Side-chain substitutions in a minibinder against Porphyromonas ferritin

The starting design was a 63-residue minibinder that laid two helices against Porphyromonas ferritin.

Target sequence: MKMTERLIAAINEQINKELYSAYLYRSMAMDTAERALDGVTNWLNLQSREEMGHAETMISYLEGRGVRPELKPIAGVPNSFGTLREILTQSLHHEQSITKSIEEIVKMATEDHDYGVRIFFEKFVVEQEEEEENAQHNLDRLDLIGEGAIAIFDKEMGMRE

Starting design: RRTERELAMSIARYLAAAYAESGDPDDEANLNQVLFFLQWLAEDFTDDDADEVEAEFRRRRAS

Modelled complex:
């Protein structure tokens, strides 16, 4: 079955969003490193690598379907972010926007009867449930521990492998 | 499975072409920043690799 041009375009846009995510988390990590938040920095760097992995997987999927990916310029990211809570909130909202775009691809694939794309991207829908849960959990932990004990929160974030 | 360098180089070449077609005066600076990100990501993606990609960008922009 040949993939429709609109679905190819949507997947290329998703690849660009995953590359942007990797770039964004890396920029956040450089900011937190300057603040001596080594644990948060570790968490964000690992998240950056995971987003790159998502982009790689989607690129490989297109290639396996006989489609040459078309990568677009990655938008600039901020060099400076707000408070730690604002960084975690931005991360949650970012993951929520990624979930919406992945769900639109699943909807489009269903309408096109492209069940290969549908099944492939449904795996990312499940992955996004975990990403949003993790992002929300980080906020909940910061609120519970309190910003007055930020070193404790930071140590906890540094336990990610 | 591609090595980290092979992935970084593939992505970098795609992006160089995309930035060259964009026509934005900031494209080279933006590409450079992404190349620094890719060097962090892939230890085997060297300064020489990044220079090659940037030279390719310049050749495409000049065409």

On the binder's first helix, L7 met target E56, while I11, Y14, L15, A18 and Y19 covered target I59 and the loop from L71 to I74. On the second, V34, F37, W40 and L41 faced mainly helical target residues, including Y23, R26, R49 and M52. Binder R2 formed a salt bridge with target E63.

All structures and binding effects were computed, and none was tested experimentally. Each mutant was made from, and compared with, the best binder so far, termed the template.

(1) Substituting F to N at position 37 sharply lowered predicted binding. The phenylalanine had rested against target A22, Y23, R26 and M52, whereas the mutant could not be placed reliably. A small polar amide probably could not replace the ring's broad nonpolar surface.

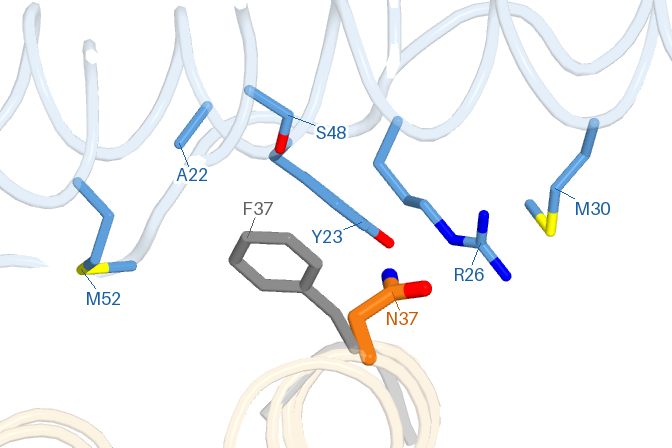
F to N at position 37, overlaid on the template's pose, with the old side chain gray, the new one orange and target residues, including Y23, R26 and M52, blue. Each close-up shows one of several predicted models, with close polar atoms joined by dashes; a bond that most other predictions lack is treated as absent in the text.

(2) Once Y to W at position 19 was introduced, the design became a much weaker predicted binder. The tyrosine had touched target P73 and hydrogen-bonded to the I74 backbone. No dependable pose emerged with tryptophan, which is bulkier and may have been unable to reproduce that bond.

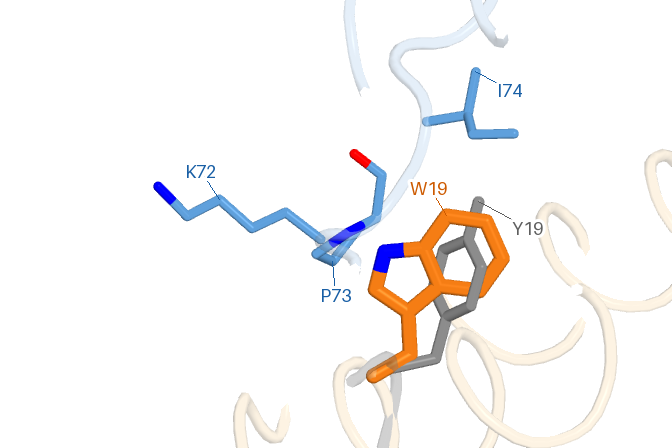
Y to W at position 19, overlaid on the template's pose, beside target K72, P73 and I74.

(3) When L to K at position 7 was modeled, the complex was stabilized. Lysine kept leucine's contact with target E56 and added a salt bridge, which plausibly outweighed the new proximity of the binder's acidic E4 to that residue. This mutant became the template.

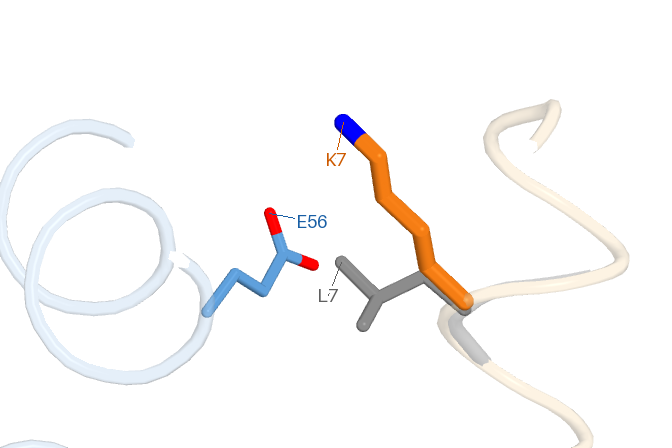
L to K at position 7, beside target E56.

(4) Relative to the template, A to R at position 18 was predicted to bind far worse. Alanine had sat against target K72 and P73, and the mutant had no convincing placement. Arginine may have been too large for this close approach to the loop.

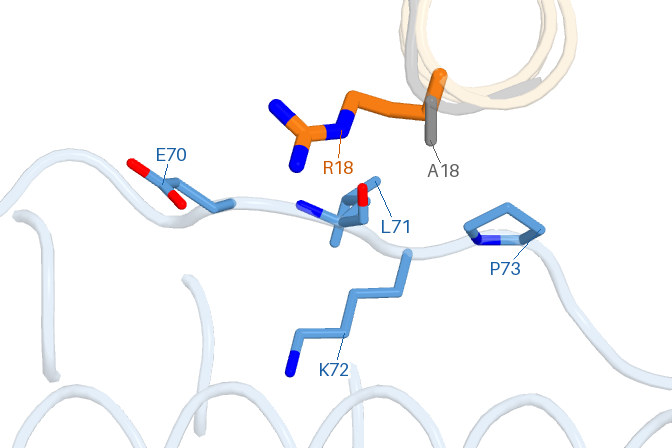
A to R at position 18, with target E70 through P73.

(5) Combining L to I at position 15 with Y to L at position 19 greatly reduced predicted binding. Isoleucine retained the contacts with target L71 and I74. Leucine still touched target P73 but lost the hydrogen bond to I74, a plausible cause, although neither substitution was tested alone.

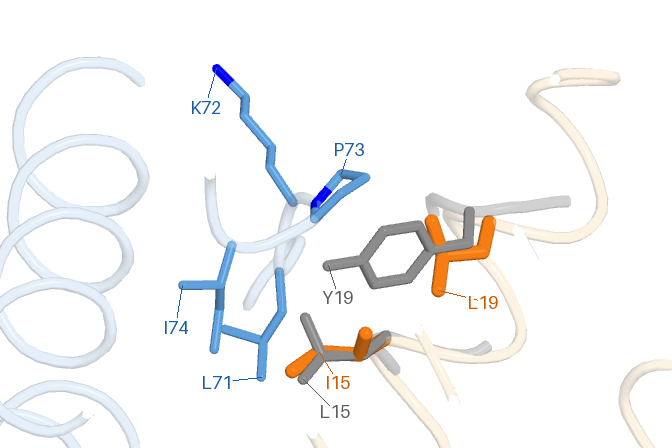
L to I at position 15 and Y to L at position 19, with target L71 through I74.

(6) With F to M at position 37, the design was expected to be a weaker binder. Methionine reached the same target residues, though binder W40 lost contact with target S48. A flexible chain presumably filled the site less well than a flat ring.

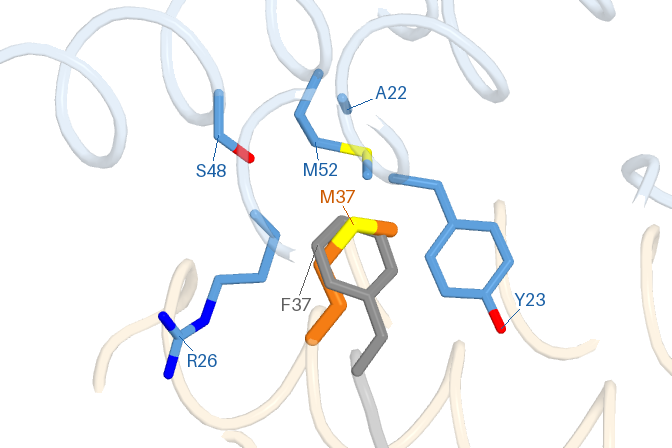
F to M at position 37, among target A22, Y23, R26 and M52.

(7) When Y to V at position 14 and A to K at position 18 were modeled together, the complex was strongly destabilized. The original residues had spanned target R68, P69, L71, K72 and P73, but the mutant's pose was uncertain. Crowding at position 18 would fit mutant 4, though either substitution could have contributed.

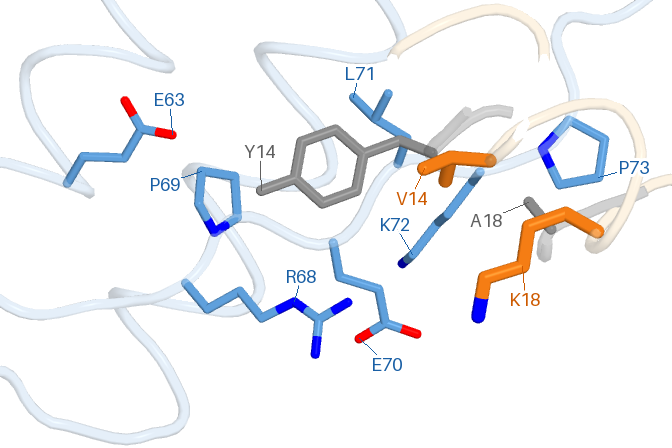
Y to V at position 14 and A to K at position 18, with target R68 through P73.

(8) Compared with the template, Y to I at position 14 was predicted to bind worse. Isoleucine kept the contact with target L71 but gave up R68 and P69, suggesting that the shorter, branched side chain covered too little of the loop.

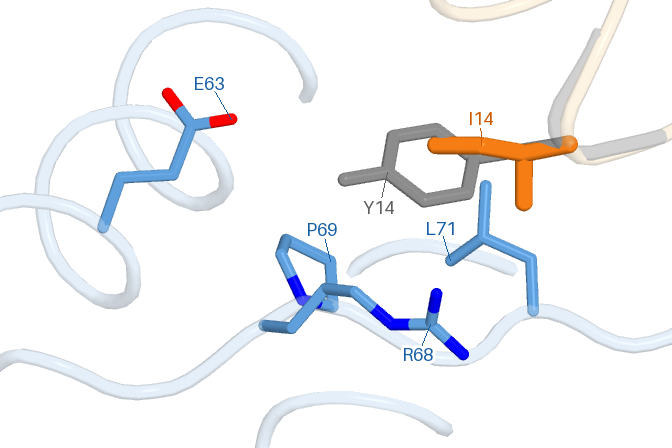
Y to I at position 14, near target R68, P69 and L71.

(9) Substituting L to V at position 41 raised predicted binding. Valine no longer packed against target R49 but kept its backbone hydrogen bond to that residue and its contact with M52. Binder L38 now also reached target M52, perhaps because the smaller side chain let the helix settle closer. The substitution was carried forward.

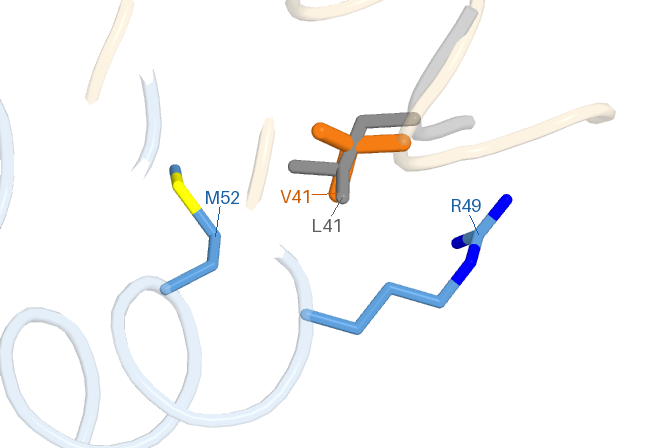
L to V at position 41, beside target R49 and M52.

(10) Once I to N at position 11 was introduced, the design became a far weaker binder in the model. Isoleucine had contacted target L19, E56 and I59, whereas asparagine met only L71. Binder Y14 also lost a hydrogen bond to target E63. A polar amide probably suited this largely nonpolar patch poorly.

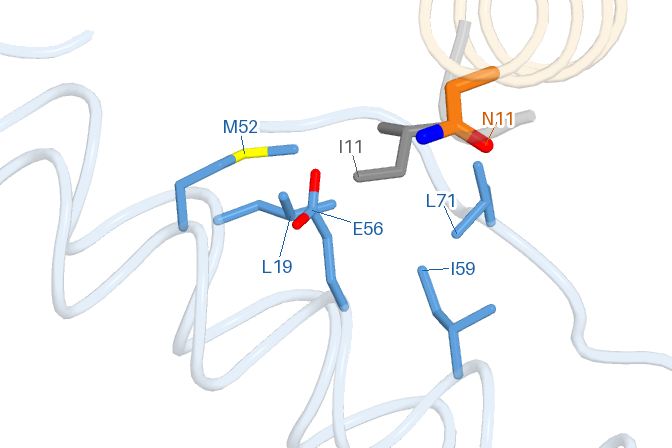
I to N at position 11, among target L19, E56, I59 and L71.

(11) When A to T at position 18 was modeled, the complex was greatly destabilized. Threonine kept the contact with target K72, added one with L71 and hydrogen-bonded to the L71 backbone. These gains did not explain the result, although it fitted a preference for a very small residue here.

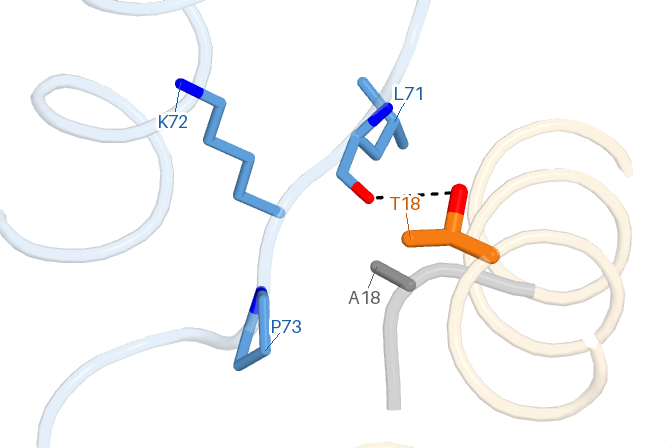
A to T at position 18, beside target L71, K72 and P73.

(12) Relative to the template, F to T at position 37 was expected to bind much worse. No trustworthy pose was obtained. Threonine was probably too short and polar to span target A22, Y23, R26 and M52 as the ring had.

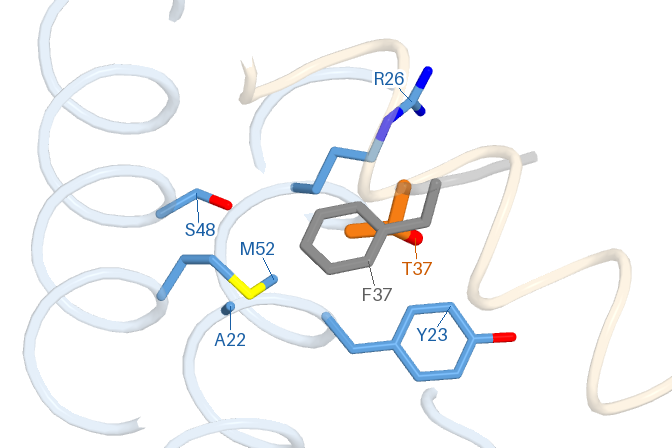
F to T at position 37, with target A22, Y23, R26 and M52.

(13) Substituting F to D at position 37 lowered predicted binding. Of the ring's target partners, aspartate retained only Y23, and it formed no salt bridge with R26. Lost packing was the likely cost, but the contacts did not reveal why the penalty was milder than with threonine.

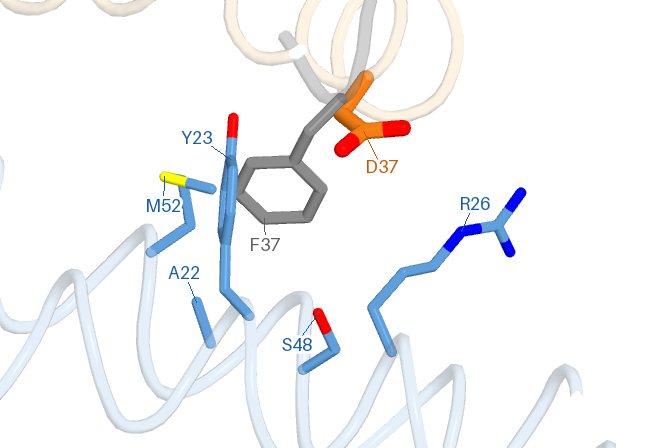
F to D at position 37, near target Y23, R26 and M52.

(14) With P introduced in place of F at position 37, the design became a much weaker predicted binder. Proline likewise touched only target Y23, abandoning A22, R26 and M52, and it may also have strained the binder's second helix.

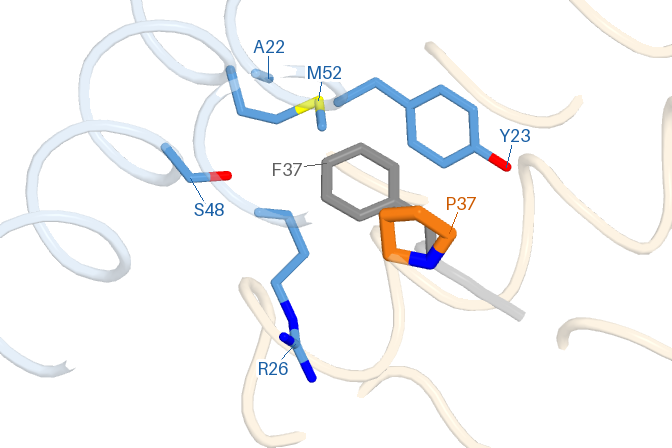
F to P at position 37, among target A22, Y23, R26 and M52.

(15) When V to T at position 41 was modeled, the complex was destabilized. The hydrogen bond to target R49 and the contact with M52 both persisted. Since the two side chains have similar shapes, the cost probably came from placing a hydroxyl beside the nonpolar methionine.

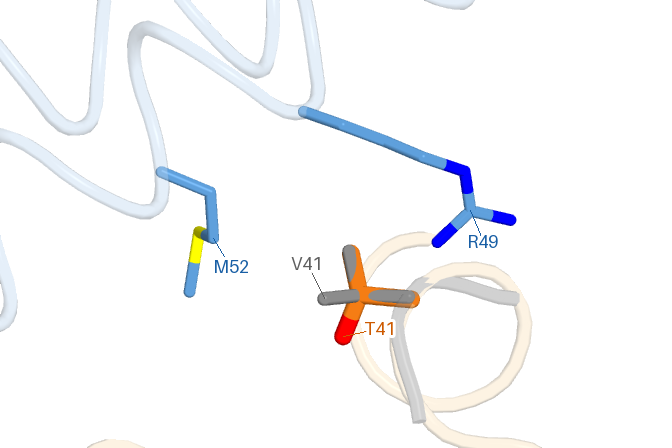
V to T at position 41, beside target R49 and M52.

(16) Against the template, Y to W at position 14 was predicted to bind worse. Tryptophan kept target P69 and L71 and gained I59, but lost tyrosine's hydrogen bond to E63. The added nonpolar contact apparently did not compensate.

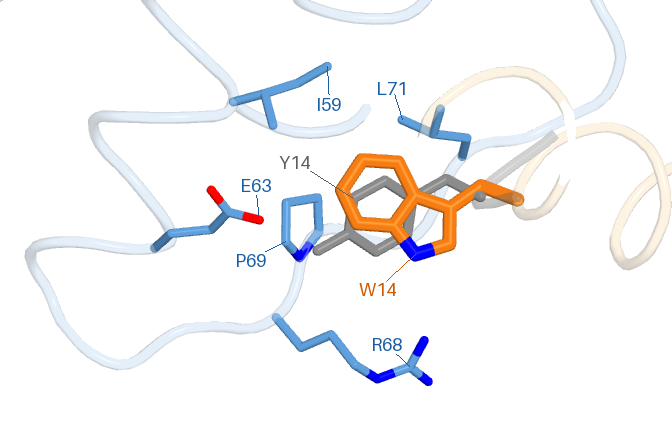
Y to W at position 14, with target I59, E63, P69 and L71.

(17) Combining A to L at position 8 with Y to K at position 14 increased predicted binding. Leucine grazed target M52 and E56, where alanine had made no consistent contact. Lysine kept target L71 but lost P69 and the bond to E63, while binder I11 exchanged target L19 for L71. These contacts offered no clear explanation, and neither substitution could be credited alone. Both entered the template.

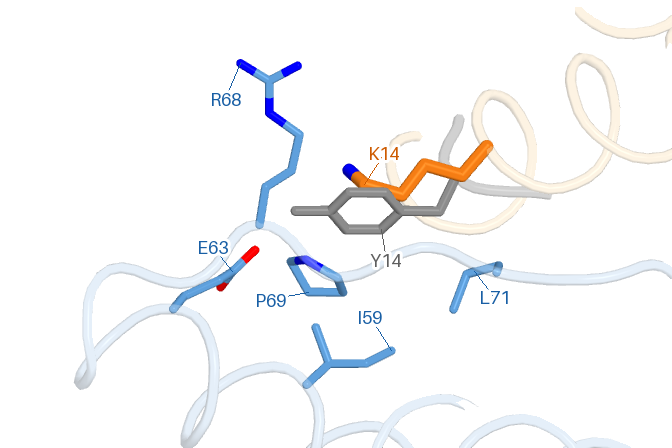
Y to K at position 14, with target E63, P69 and L71.

(18) Once F to V at position 37 and V to Y at position 41 were introduced, the design became a far weaker predicted binder. Valine kept target Y23 and R26 but lost A22 and M52, while tyrosine added hydrogen bonds to target S48 and the A22 backbone. Earlier mutants pointed to the missing phenylalanine, although a cost from the bulky tyrosine could not be excluded.

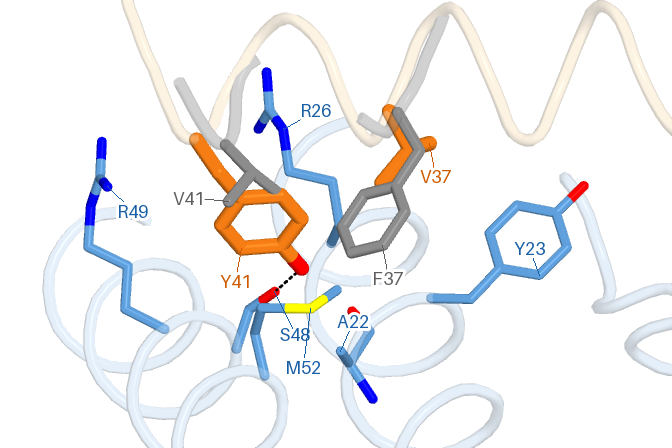
F to V at position 37 and V to Y at position 41, among target A22, Y23, S48, R49 and M52.

The best design was mutant 17, carrying L to K at position 7, A to L at position 8, Y to K at position 14 and L to V at position 41. Its interface was modeled with confidence, and it was predicted to bind far better than the starting design.

Final design: RRTEREKLMSIARKLAAAYAESGDPDDEANLNQVLFFLQWVAEDFTDDDADEVEAEFRRRRAS

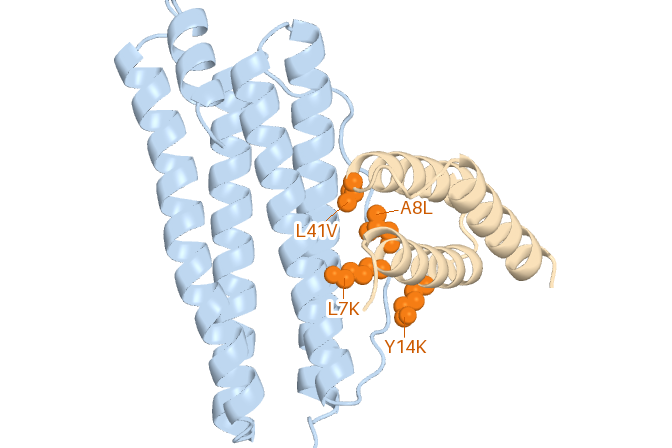
The final complex, with the target pale blue, the binder pale orange and side chains differing from the start as orange spheres.

Overall, the predictions favored a largely nonpolar binder face. On the second helix, this meant phenylalanine at position 37, which outperformed every replacement, and a compact nonpolar valine at position 41 against target M52. Binder V34, L38 and W40 also lay in the interface but were never varied. On the first helix, the predictions favored isoleucine at position 11, a small alanine at 18, a tyrosine at 19 able to bond to the target backbone, and a positive lysine at 7 near target E56, although its salt bridge was not evident in the final model. Leucine at 8 and lysine at 14 were supported only as a pair. The models disfavored polar side chains at positions 11, 37 and 41 and added bulk at 18, even where new hydrogen bonds appeared.